Interviewer: An arginine stands out from a helix in the middle of this site, on a bacterial putative pterin-4-alpha-carbinolamine dehydratase. The binder is a nanobody, numbered sequentially along its chain.

Target: MTDLARQHCTSLPAGTPPLAIAQWQALQAQLDAAWQVVDGHHLRRAYRLPDFASGLALVNRIGALAEAEDHHPDLLLAWGRVEVTLWTHSVGGLSMNDFILAAHIDRLAP

Starting nanobody: QVQLVESGGGLVQVGGSLRLSCVVSGSFSKISIMGWYRQAPGKRREMVADIVMEIFPNYAGSVKGRFTISRDNAKKTSYLQMNNVKPEDTGVYYCRLLGRDDYWGQGTQVTVSS

Here is the predicted structure of the unmutated complex.
């Protein structure tokens, strides 16, 4: 599989099943180690930040990438913390789009 | 298709100021991230500052309080105002436009001399 960050999210056909365990394990290995798959259902990553303003800046940077890909995470912003949750509602679980957007988000990290 | 052209680099004395500009030609989204990165000899390229939607700047700790990023979406331009420059600020400064795709400029040299 080529570099996820060079791929783009796409509309998925109706009835697309969630990724199988072997599939998402292989994809997770290509992401930053801080990403976790929870219950085989969603990706989650937490960021610790020195203040609220740093978290707000990160949320806006992630939001810009999500808008560009037309695939959107849940974002939790709290003082000193941002949590990113990715899954695909039409699939009922994980799709390629979740991993692609996670890889784009990884481009924000030093 | 999309090109980023930096300008404003050059020689500046310690404690001085310099303003860098980056103009985007071609496709441009106001929700994209515009940023400035730098690379000193023998070091990795590092983020200096970036900005989303003209109003959400973010800065590396080493430049906070000294540098200011801004962008003018109507002119498809980002600016890096560098004040109170230090020898450590010497390097090649690269403009970045990150959205659906990741674009970089060719770089402009900044040299801080005593």
């Amino acid at each position: 599989m080529t570099d996820l960050a060079r791929q783009h999210c796409t509309s998925l056909p109706a009835g697309t099943p969630p990724l199988a365990i072997a599939q998402w394990q292989a994809l997770q290995a290509q992401l930053d180690a801080a990403w976790q798959v929870v219950d085989g259902h969603h990706l989650r990553r937490a960021y610790r930040l020195p203040d609220f303003a740093s978290g707000l800046a990160l949320v806006n940077r992630i939001g810009a990438l999500a808008e560009a890909e037309d695939h959107h995470p849940d974002l939790l912003l709290a003082w000193g913390r941002v949590e990113v949750t990715l899954w695909t509602h039409s699939v009922g679980g994980l799709s390629m789009n979740d991993f692609i957007l996670a890889a784009h988000i990884d481009r924000l990290a030093p | 298709q999309v090109q980023l052209v930096e300008s404003g680099g050059g020689l500046v004395q310690v404690g001085g100021s310099l303003r860098l500009s980056c103009v985007v030609s071609g496709s441009f989204s106001k929700i994209s991230i515009m940023g400035w990165y730098r690379q000193a000899p023998g070091k990795r390229r590092e983020m200096v500052a970036d900005i989303v939607m003209e109003i959400f700047p973010n800065y590396a700790g080493s430049v906070k309080g000294r540098f200011t990023i801004s962008r003018d979406n109507a002119k498809k331009t980002s600016y890096l105002q560098m004040n109170n420059v230090k020898p450590e600020d010497t390097g090649v400064y690269y403009c970045r436009l990150l959205g659906r795709d990741d674009y970089w400029g060719q770089g402009t040299q900044v040299t801080v001399s005593s």

Designer: That is the target's Arg61, near Ala64 and Leu65. Every structure and outcome here is a computed prediction, untested by experiment. Each mutant is compared with the template, the best design so far.

Interviewer: I'm worried that swapping the binder's Ile55 to Lys and Phe56 to Ile might wreck binding. Should I be?

Designer: No, predicted binding hardly moves, so the template stays. CDR2 position 55 has no lasting contact either way, and Ile56 rests on the target's Asn60 as Phe did, suggesting a ring is unnecessary.

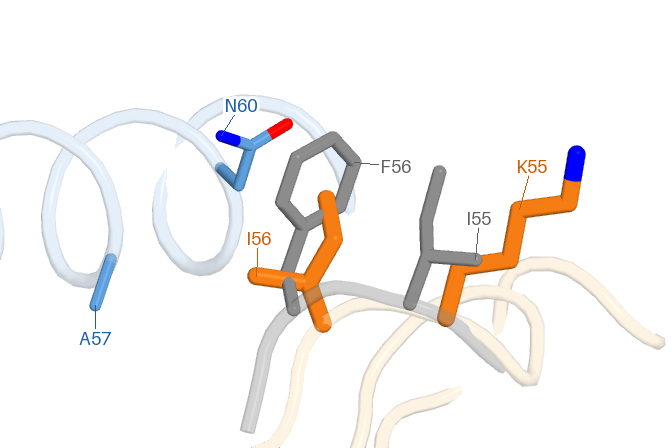
Ile55 to Lys and Phe56 to Ile near target Ala57 and Asn60, with old side chains gray, new ones orange and target residues blue. Dashes in these pictures mark polar contacts in a single prediction; the discussion ignores those that don't recur across predictions.

Interviewer: Would Asp50 to Gln, Gly99 to Ser and Asp102 to Tyr strengthen the grip?

Designer: No, the predicted grip is far weaker, with no reliable pose. Gln cannot reproduce Asp50's salt bridge to the target's Arg61, a plausible cause, though the two CDR3 swaps may contribute.

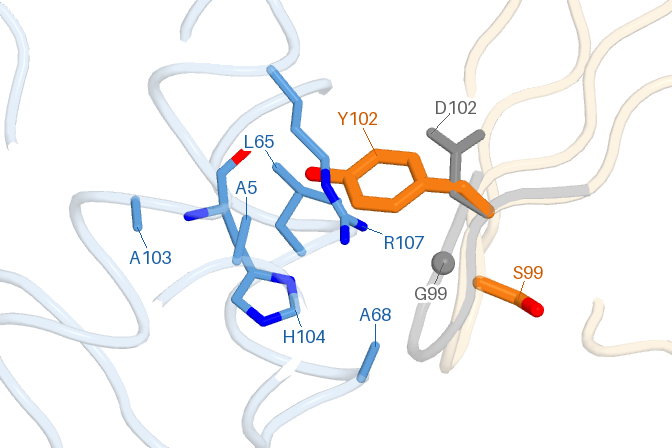
Gly99 to Ser and Asp102 to Tyr, overlaid on the template's pose near target Leu65, Ala68 and Arg107.

Interviewer: Consider Gly99 to Tyr. Does it raise, lower or preserve binding?

Designer: Preserves it, as modelled, and the template stands. Gly only grazes the target, whereas Tyr lies against its Ala68. The binder's Arg100 loses its salt bridge to target Glu69, perhaps cancelling the gain.

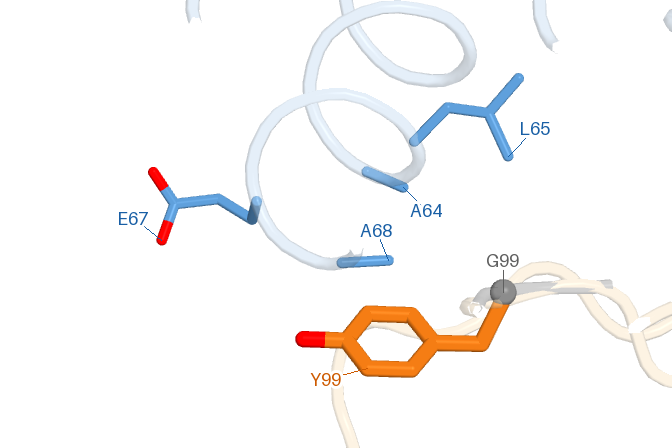
Gly99 to Tyr near target Leu65 and Ala68.

Interviewer: Should I worry about Ile55 to Val with Phe56 to Pro?

Designer: No, they seem to leave predicted binding alone, and we keep the template. Val55 takes over the target's Asn60 while Pro56 brushes Arg61. Some packing on Arg61 and Leu65 disappears without evident cost.

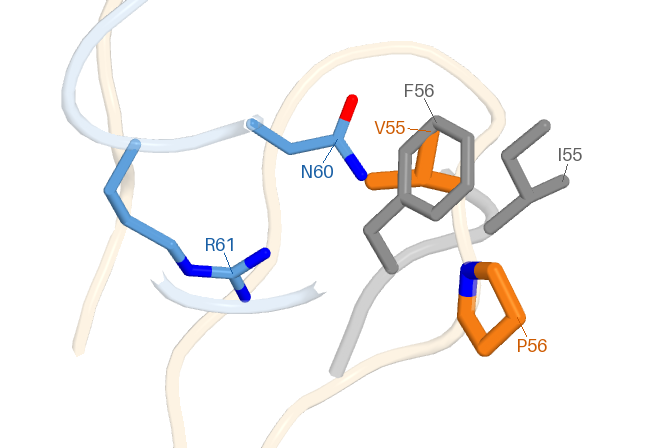
Ile55 to Val and Phe56 to Pro beside target Asn60 and Arg61.

Interviewer: Would Val52 to Thr, Phe56 to Leu and Leu98 to Tyr tighten the hold?

Designer: No, it is predicted to loosen, and the pose is uncertain. The original residues cover the target's Arg61, Asn60 and Leu65, respectively. Added polarity or bulk may suit those contacts poorly, but no swap is isolated.

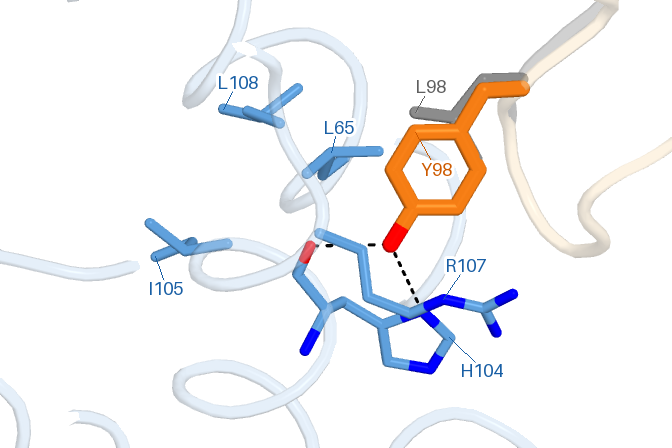
Leu98 to Tyr near target Leu65, His104 and Arg107.

Interviewer: What does Ile33 to Val do to binding?

Designer: Lowers it, in the prediction. This CDR1 Ile spans the target's Arg61, Ala64 and Leu65. Val, one carbon smaller, reaches only Arg61, and the bridge to Glu69 also goes. Hydrophobic reach appears to matter here.

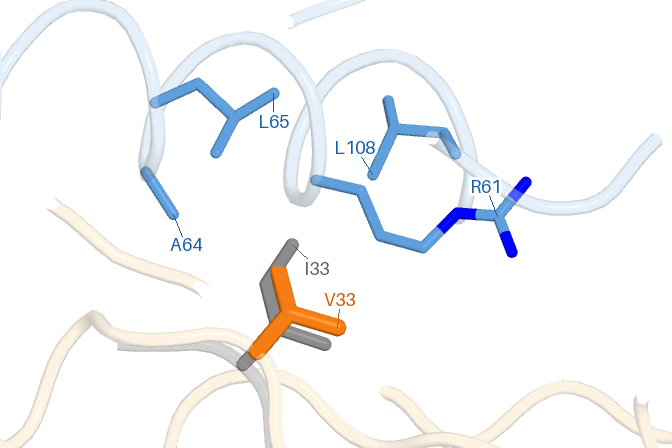
Ile33 to Val facing target Arg61, Ala64 and Leu65.

Interviewer: Might Ile33 to Glu with Arg100 to Ser wreck binding?

Designer: Yes, it is predicted to worsen sharply, with no dependable pose. One swap brings charge to a hydrophobic patch, and the other removes the side chain meeting the target's His8 and Glu69. Either could be responsible.

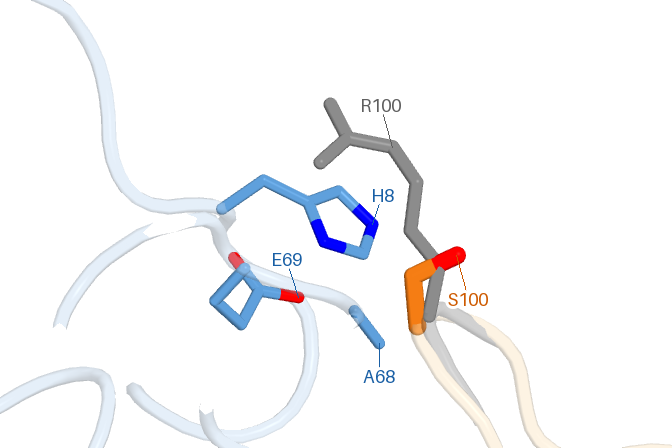
Arg100 to Ser, overlaid on the template's pose near target His8, Ala68 and Glu69.

Interviewer: Would Lys30 to Gly and Ser32 to Ala strengthen the grip?

Designer: Yes, the modelled grip improves, and this becomes the template. Neither CDR1 position holds a steady contact before or after, so the effect may come through loop shape. The binder's Arg100 gains packing on target Ala68 while losing its Glu69 bridge.

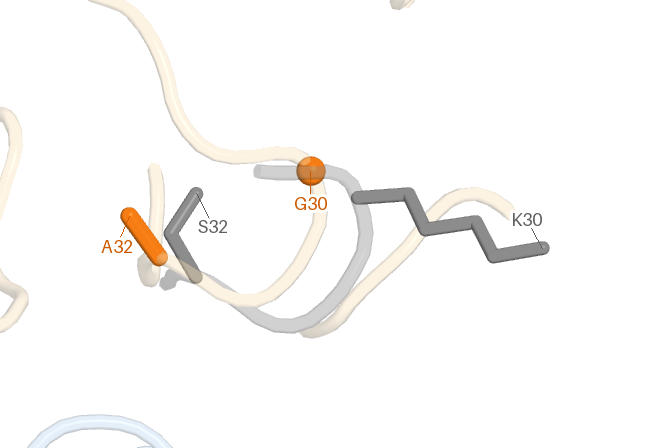
Lys30 to Gly and Ser32 to Ala, with no target residue close enough to draw.

Interviewer: Consider Asp50 to Gly. Which way does binding go?

Designer: Far down, by prediction. Gly loses both the packing and the salt bridge with the target's Arg61. The binder's Asn58 and Arg96 lose contacts too, and regaining the Glu69 bridge does not compensate. Arg61 appears to need its acidic partner.

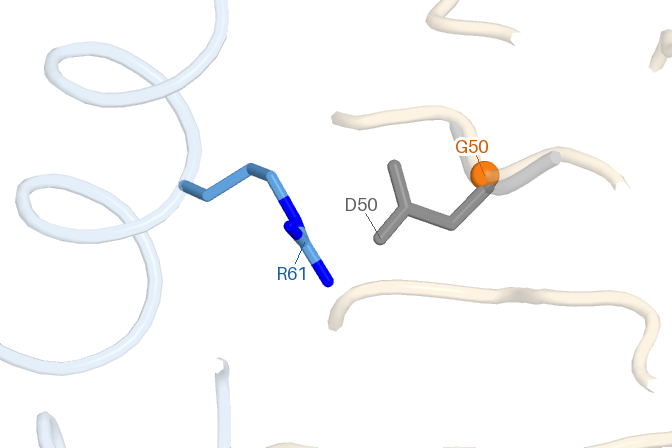
Asp50 to Gly opposite target Arg61.

Interviewer: I'm uneasy about Met34 to Glu. Should I be?

Designer: No, it is expected to enhance binding, and it joins the template. Neither side chain steadily touches the target. Elsewhere, the binder's Tyr37 meets target Pro110 and its Met53 meets Ala64, while some other CDR2 packing goes. The contacts offer no direct explanation.

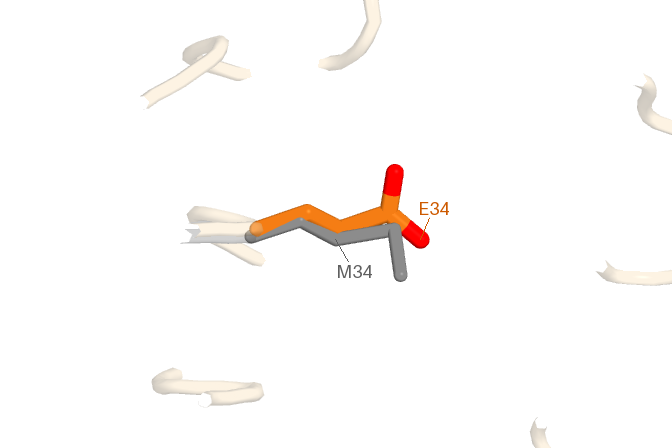
Met34 to Glu, with no target residue close enough to draw.

Interviewer: Would Ile31 to His improve the hold?

Designer: No, predicted binding stays roughly where it is, so Ile remains. Ile touches the target's Ala64 and Glu67, and His touches Glu67 and Ala68, apparently an even trade.

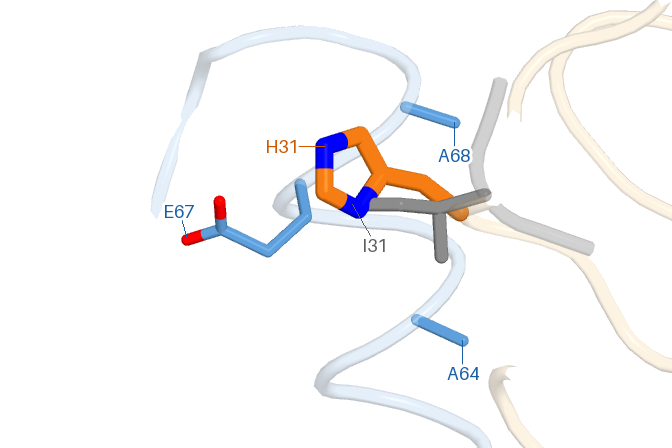
Ile31 to His near target Ala64, Glu67 and Ala68.

Interviewer: Do Ser29 to Glu and Phe56 to Ile raise, lower or preserve binding?

Designer: Preserve it, as computed, leaving the template unchanged. Position 29 stays out of steady contact, and Ile56 again replaces Phe against the target's Asn60.

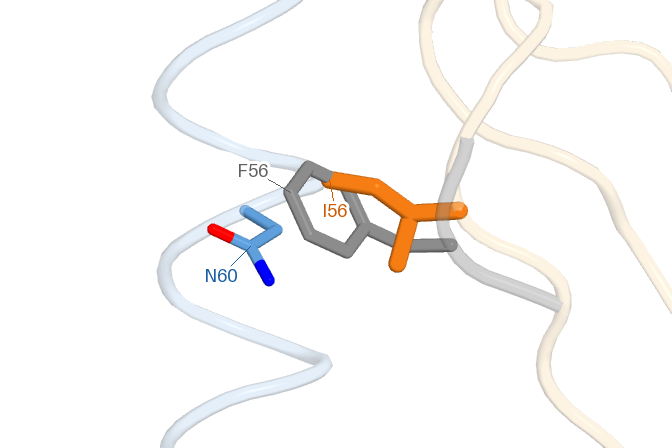
Phe56 to Ile beside target Asn60.

Interviewer: Could Arg100 to Val damage binding?

Designer: Yes, severely, the prediction says. Val still touches the target's His8 and Ala68 and adds a backbone hydrogen bond to His8. But Arg's hydrogen bond to the Ala68 backbone goes, as does the Glu69 bridge present in this template. A long, charged hydrogen-bond donor seems better suited here.

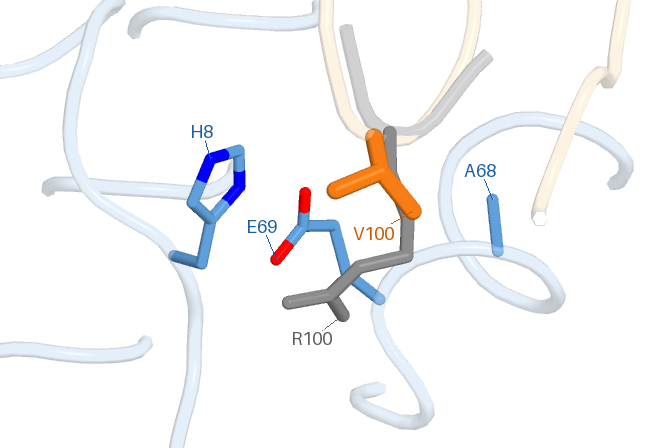
Arg100 to Val near target His8, Ala68 and Glu69.

Interviewer: Would Val52 to Gly, Phe56 to Tyr and Asn58 to Thr strengthen the grip?

Designer: No, the modelled grip weakens greatly. Gly gives up Val's packing on the target's Asn60 and Arg61, Tyr shifts from Asn60 to target Leu56, and Thr only skims Arg61. Together they seem to strip CDR2's cover from the helix.

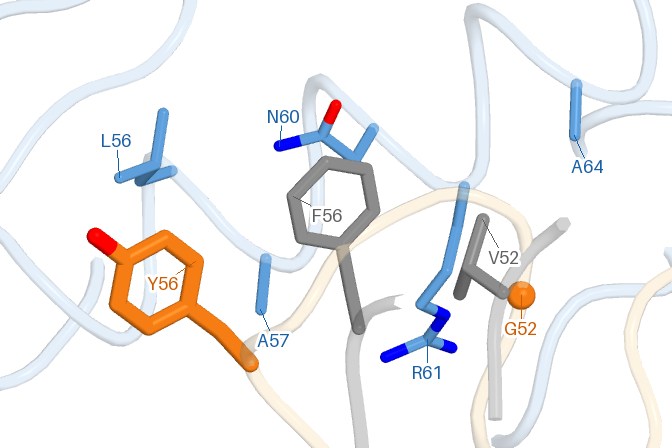
Val52 to Gly and Phe56 to Tyr near target Leu56, Asn60 and Arg61.

Interviewer: Consider Ile33 to Val, Leu98 to Arg and Asp101 to His. What happens?

Designer: Predicted binding falls steeply, and no trustworthy pose emerges. Val33 is already unfavorable alone. Arg98 also puts charge where Leu meets the target's Leu65, and His101 replaces an Asp hydrogen-bonded to target His8. Their shares cannot be separated.

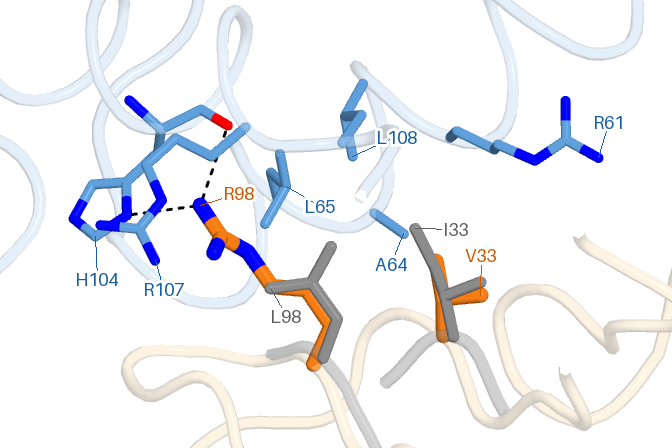
Ile33 to Val and Leu98 to Arg around target Ala64, Leu65 and Arg107.

Interviewer: Is Gly99 to Thr cause for worry?

Designer: Yes, binding is predicted to worsen greatly. Thr merely grazes the target's Leu65, and the binder's Arg100 loses its hydrogen bond to the Ala68 backbone. Since Tyr is tolerated on an earlier template, I suspect branching near the backbone more than size.

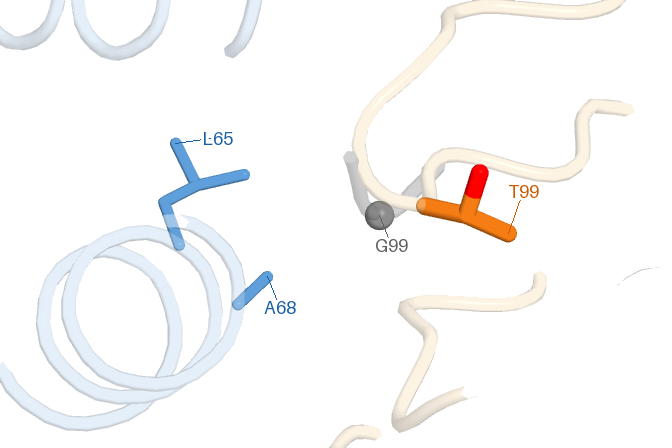
Gly99 to Thr near target Leu65 and Ala68.

Interviewer: Would Val52 to Gly, Phe56 to Trp and Arg96 to Pro firm up binding?

Designer: No, it is predicted to be far weaker, with no settled pose. Gly removes the side chain covering the target's Asn60 and Arg61, and Trp adds bulk nearby. Pro cannot supply Arg96's hydrogen bond to the target's Arg107 backbone. Any of these might contribute.

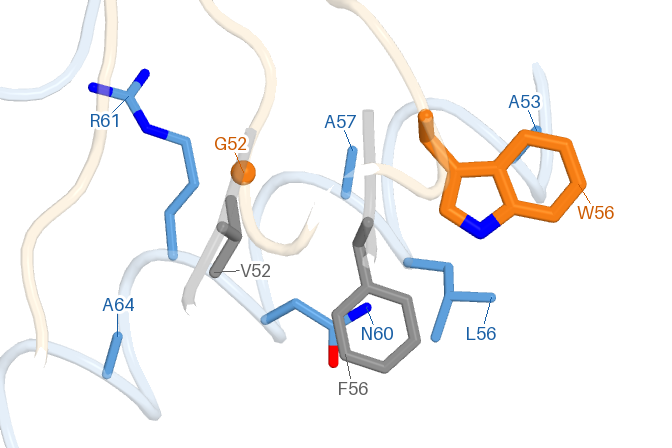
Val52 to Gly and Phe56 to Trp near target Asn60 and Arg61.

Interviewer: Do Val52 to Tyr and Asp102 to Glu raise, lower or preserve binding?

Designer: Lower it greatly, as modelled. Tyr keeps the target's Asn60 but trades Arg61 for Ala64, which the binder's Met53 leaves, while its Phe56 gains a backbone hydrogen bond to Arg61. Glu102 touches target Arg107 as Asp does. Crowding by Tyr is plausible but unproven.

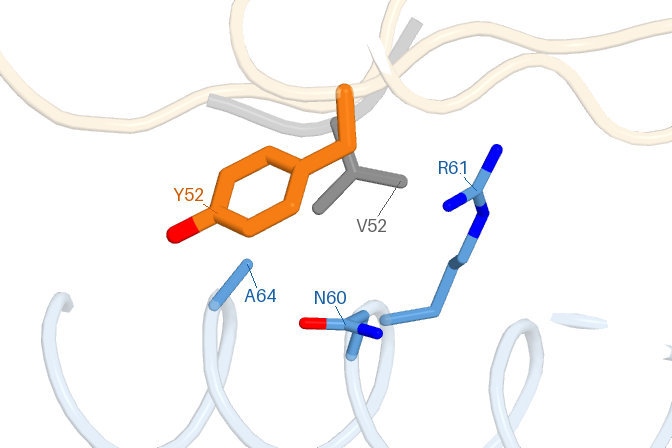
Val52 to Tyr near target Asn60, Arg61 and Ala64.

Interviewer: Might Phe28 to Thr, Phe56 to Ile and Pro57 to Ile wreck binding?

Designer: No, they are predicted to enhance it, giving a new template. Binder positions 28 and 57 make no steady contact, and Ile56 keeps the target's Asn60. The binder's Arg100 gains packing on Glu69, while its Asp101 loses the hydrogen bond to His8. The effect may be indirect, and no single swap can take credit.

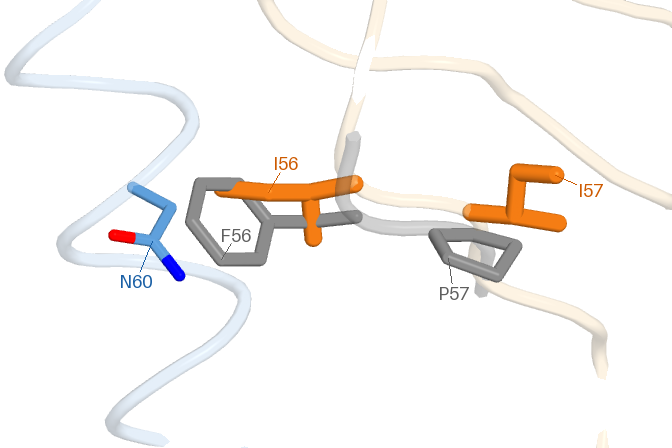
Phe56 to Ile and Pro57 to Ile near target Asn60.

Interviewer: Which design is best overall?

Designer: That one, carrying Thr28, Gly30, Ala32, Glu34, Ile56 and Ile57. It is predicted to bind far better than the start, with a confidently modelled interface.

Final nanobody: QVQLVESGGGLVQVGGSLRLSCVVSGSTSGIAIEGWYRQAPGKRREMVADIVMEIIINYAGSVKGRFTISRDNAKKTSYLQMNNVKPEDTGVYYCRLLGRDDYWGQGTQVTVSS

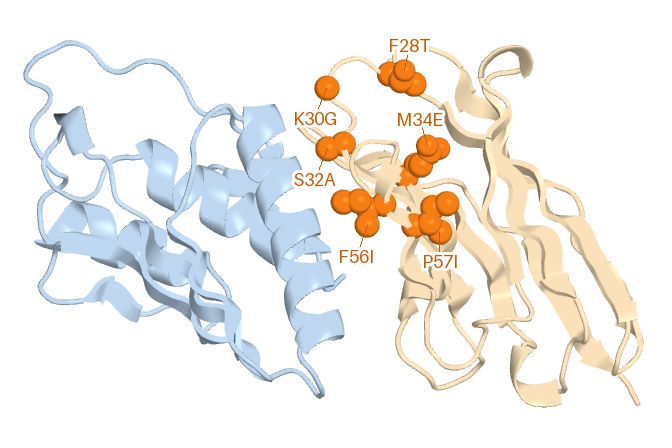
The final complex, with the target pale blue, the binder pale orange and side chains that differ from the start as orange spheres.

Interviewer: So what does this target want from a binder?

Designer: The predictions favor an acidic Asp50 against the target's Arg61, a full-sized hydrophobic Ile33 across Arg61, Ala64 and Leu65, and a long, basic Arg100 reaching His8, Ala68 and Glu69. They also favor keeping a compact Val52 and a nonpolar Leu98, though those are only changed alongside other swaps. Ile or Phe at binder position 56 can cover the target's Asn60, and the binder's Arg96 and Asp102 hold target Arg107.

Avoid removing the charge at binder positions 50 or 100, shortening Ile33, or putting Thr at 99. The predicted gains come from preserving that core while changing mostly loop residues with no steady target contact.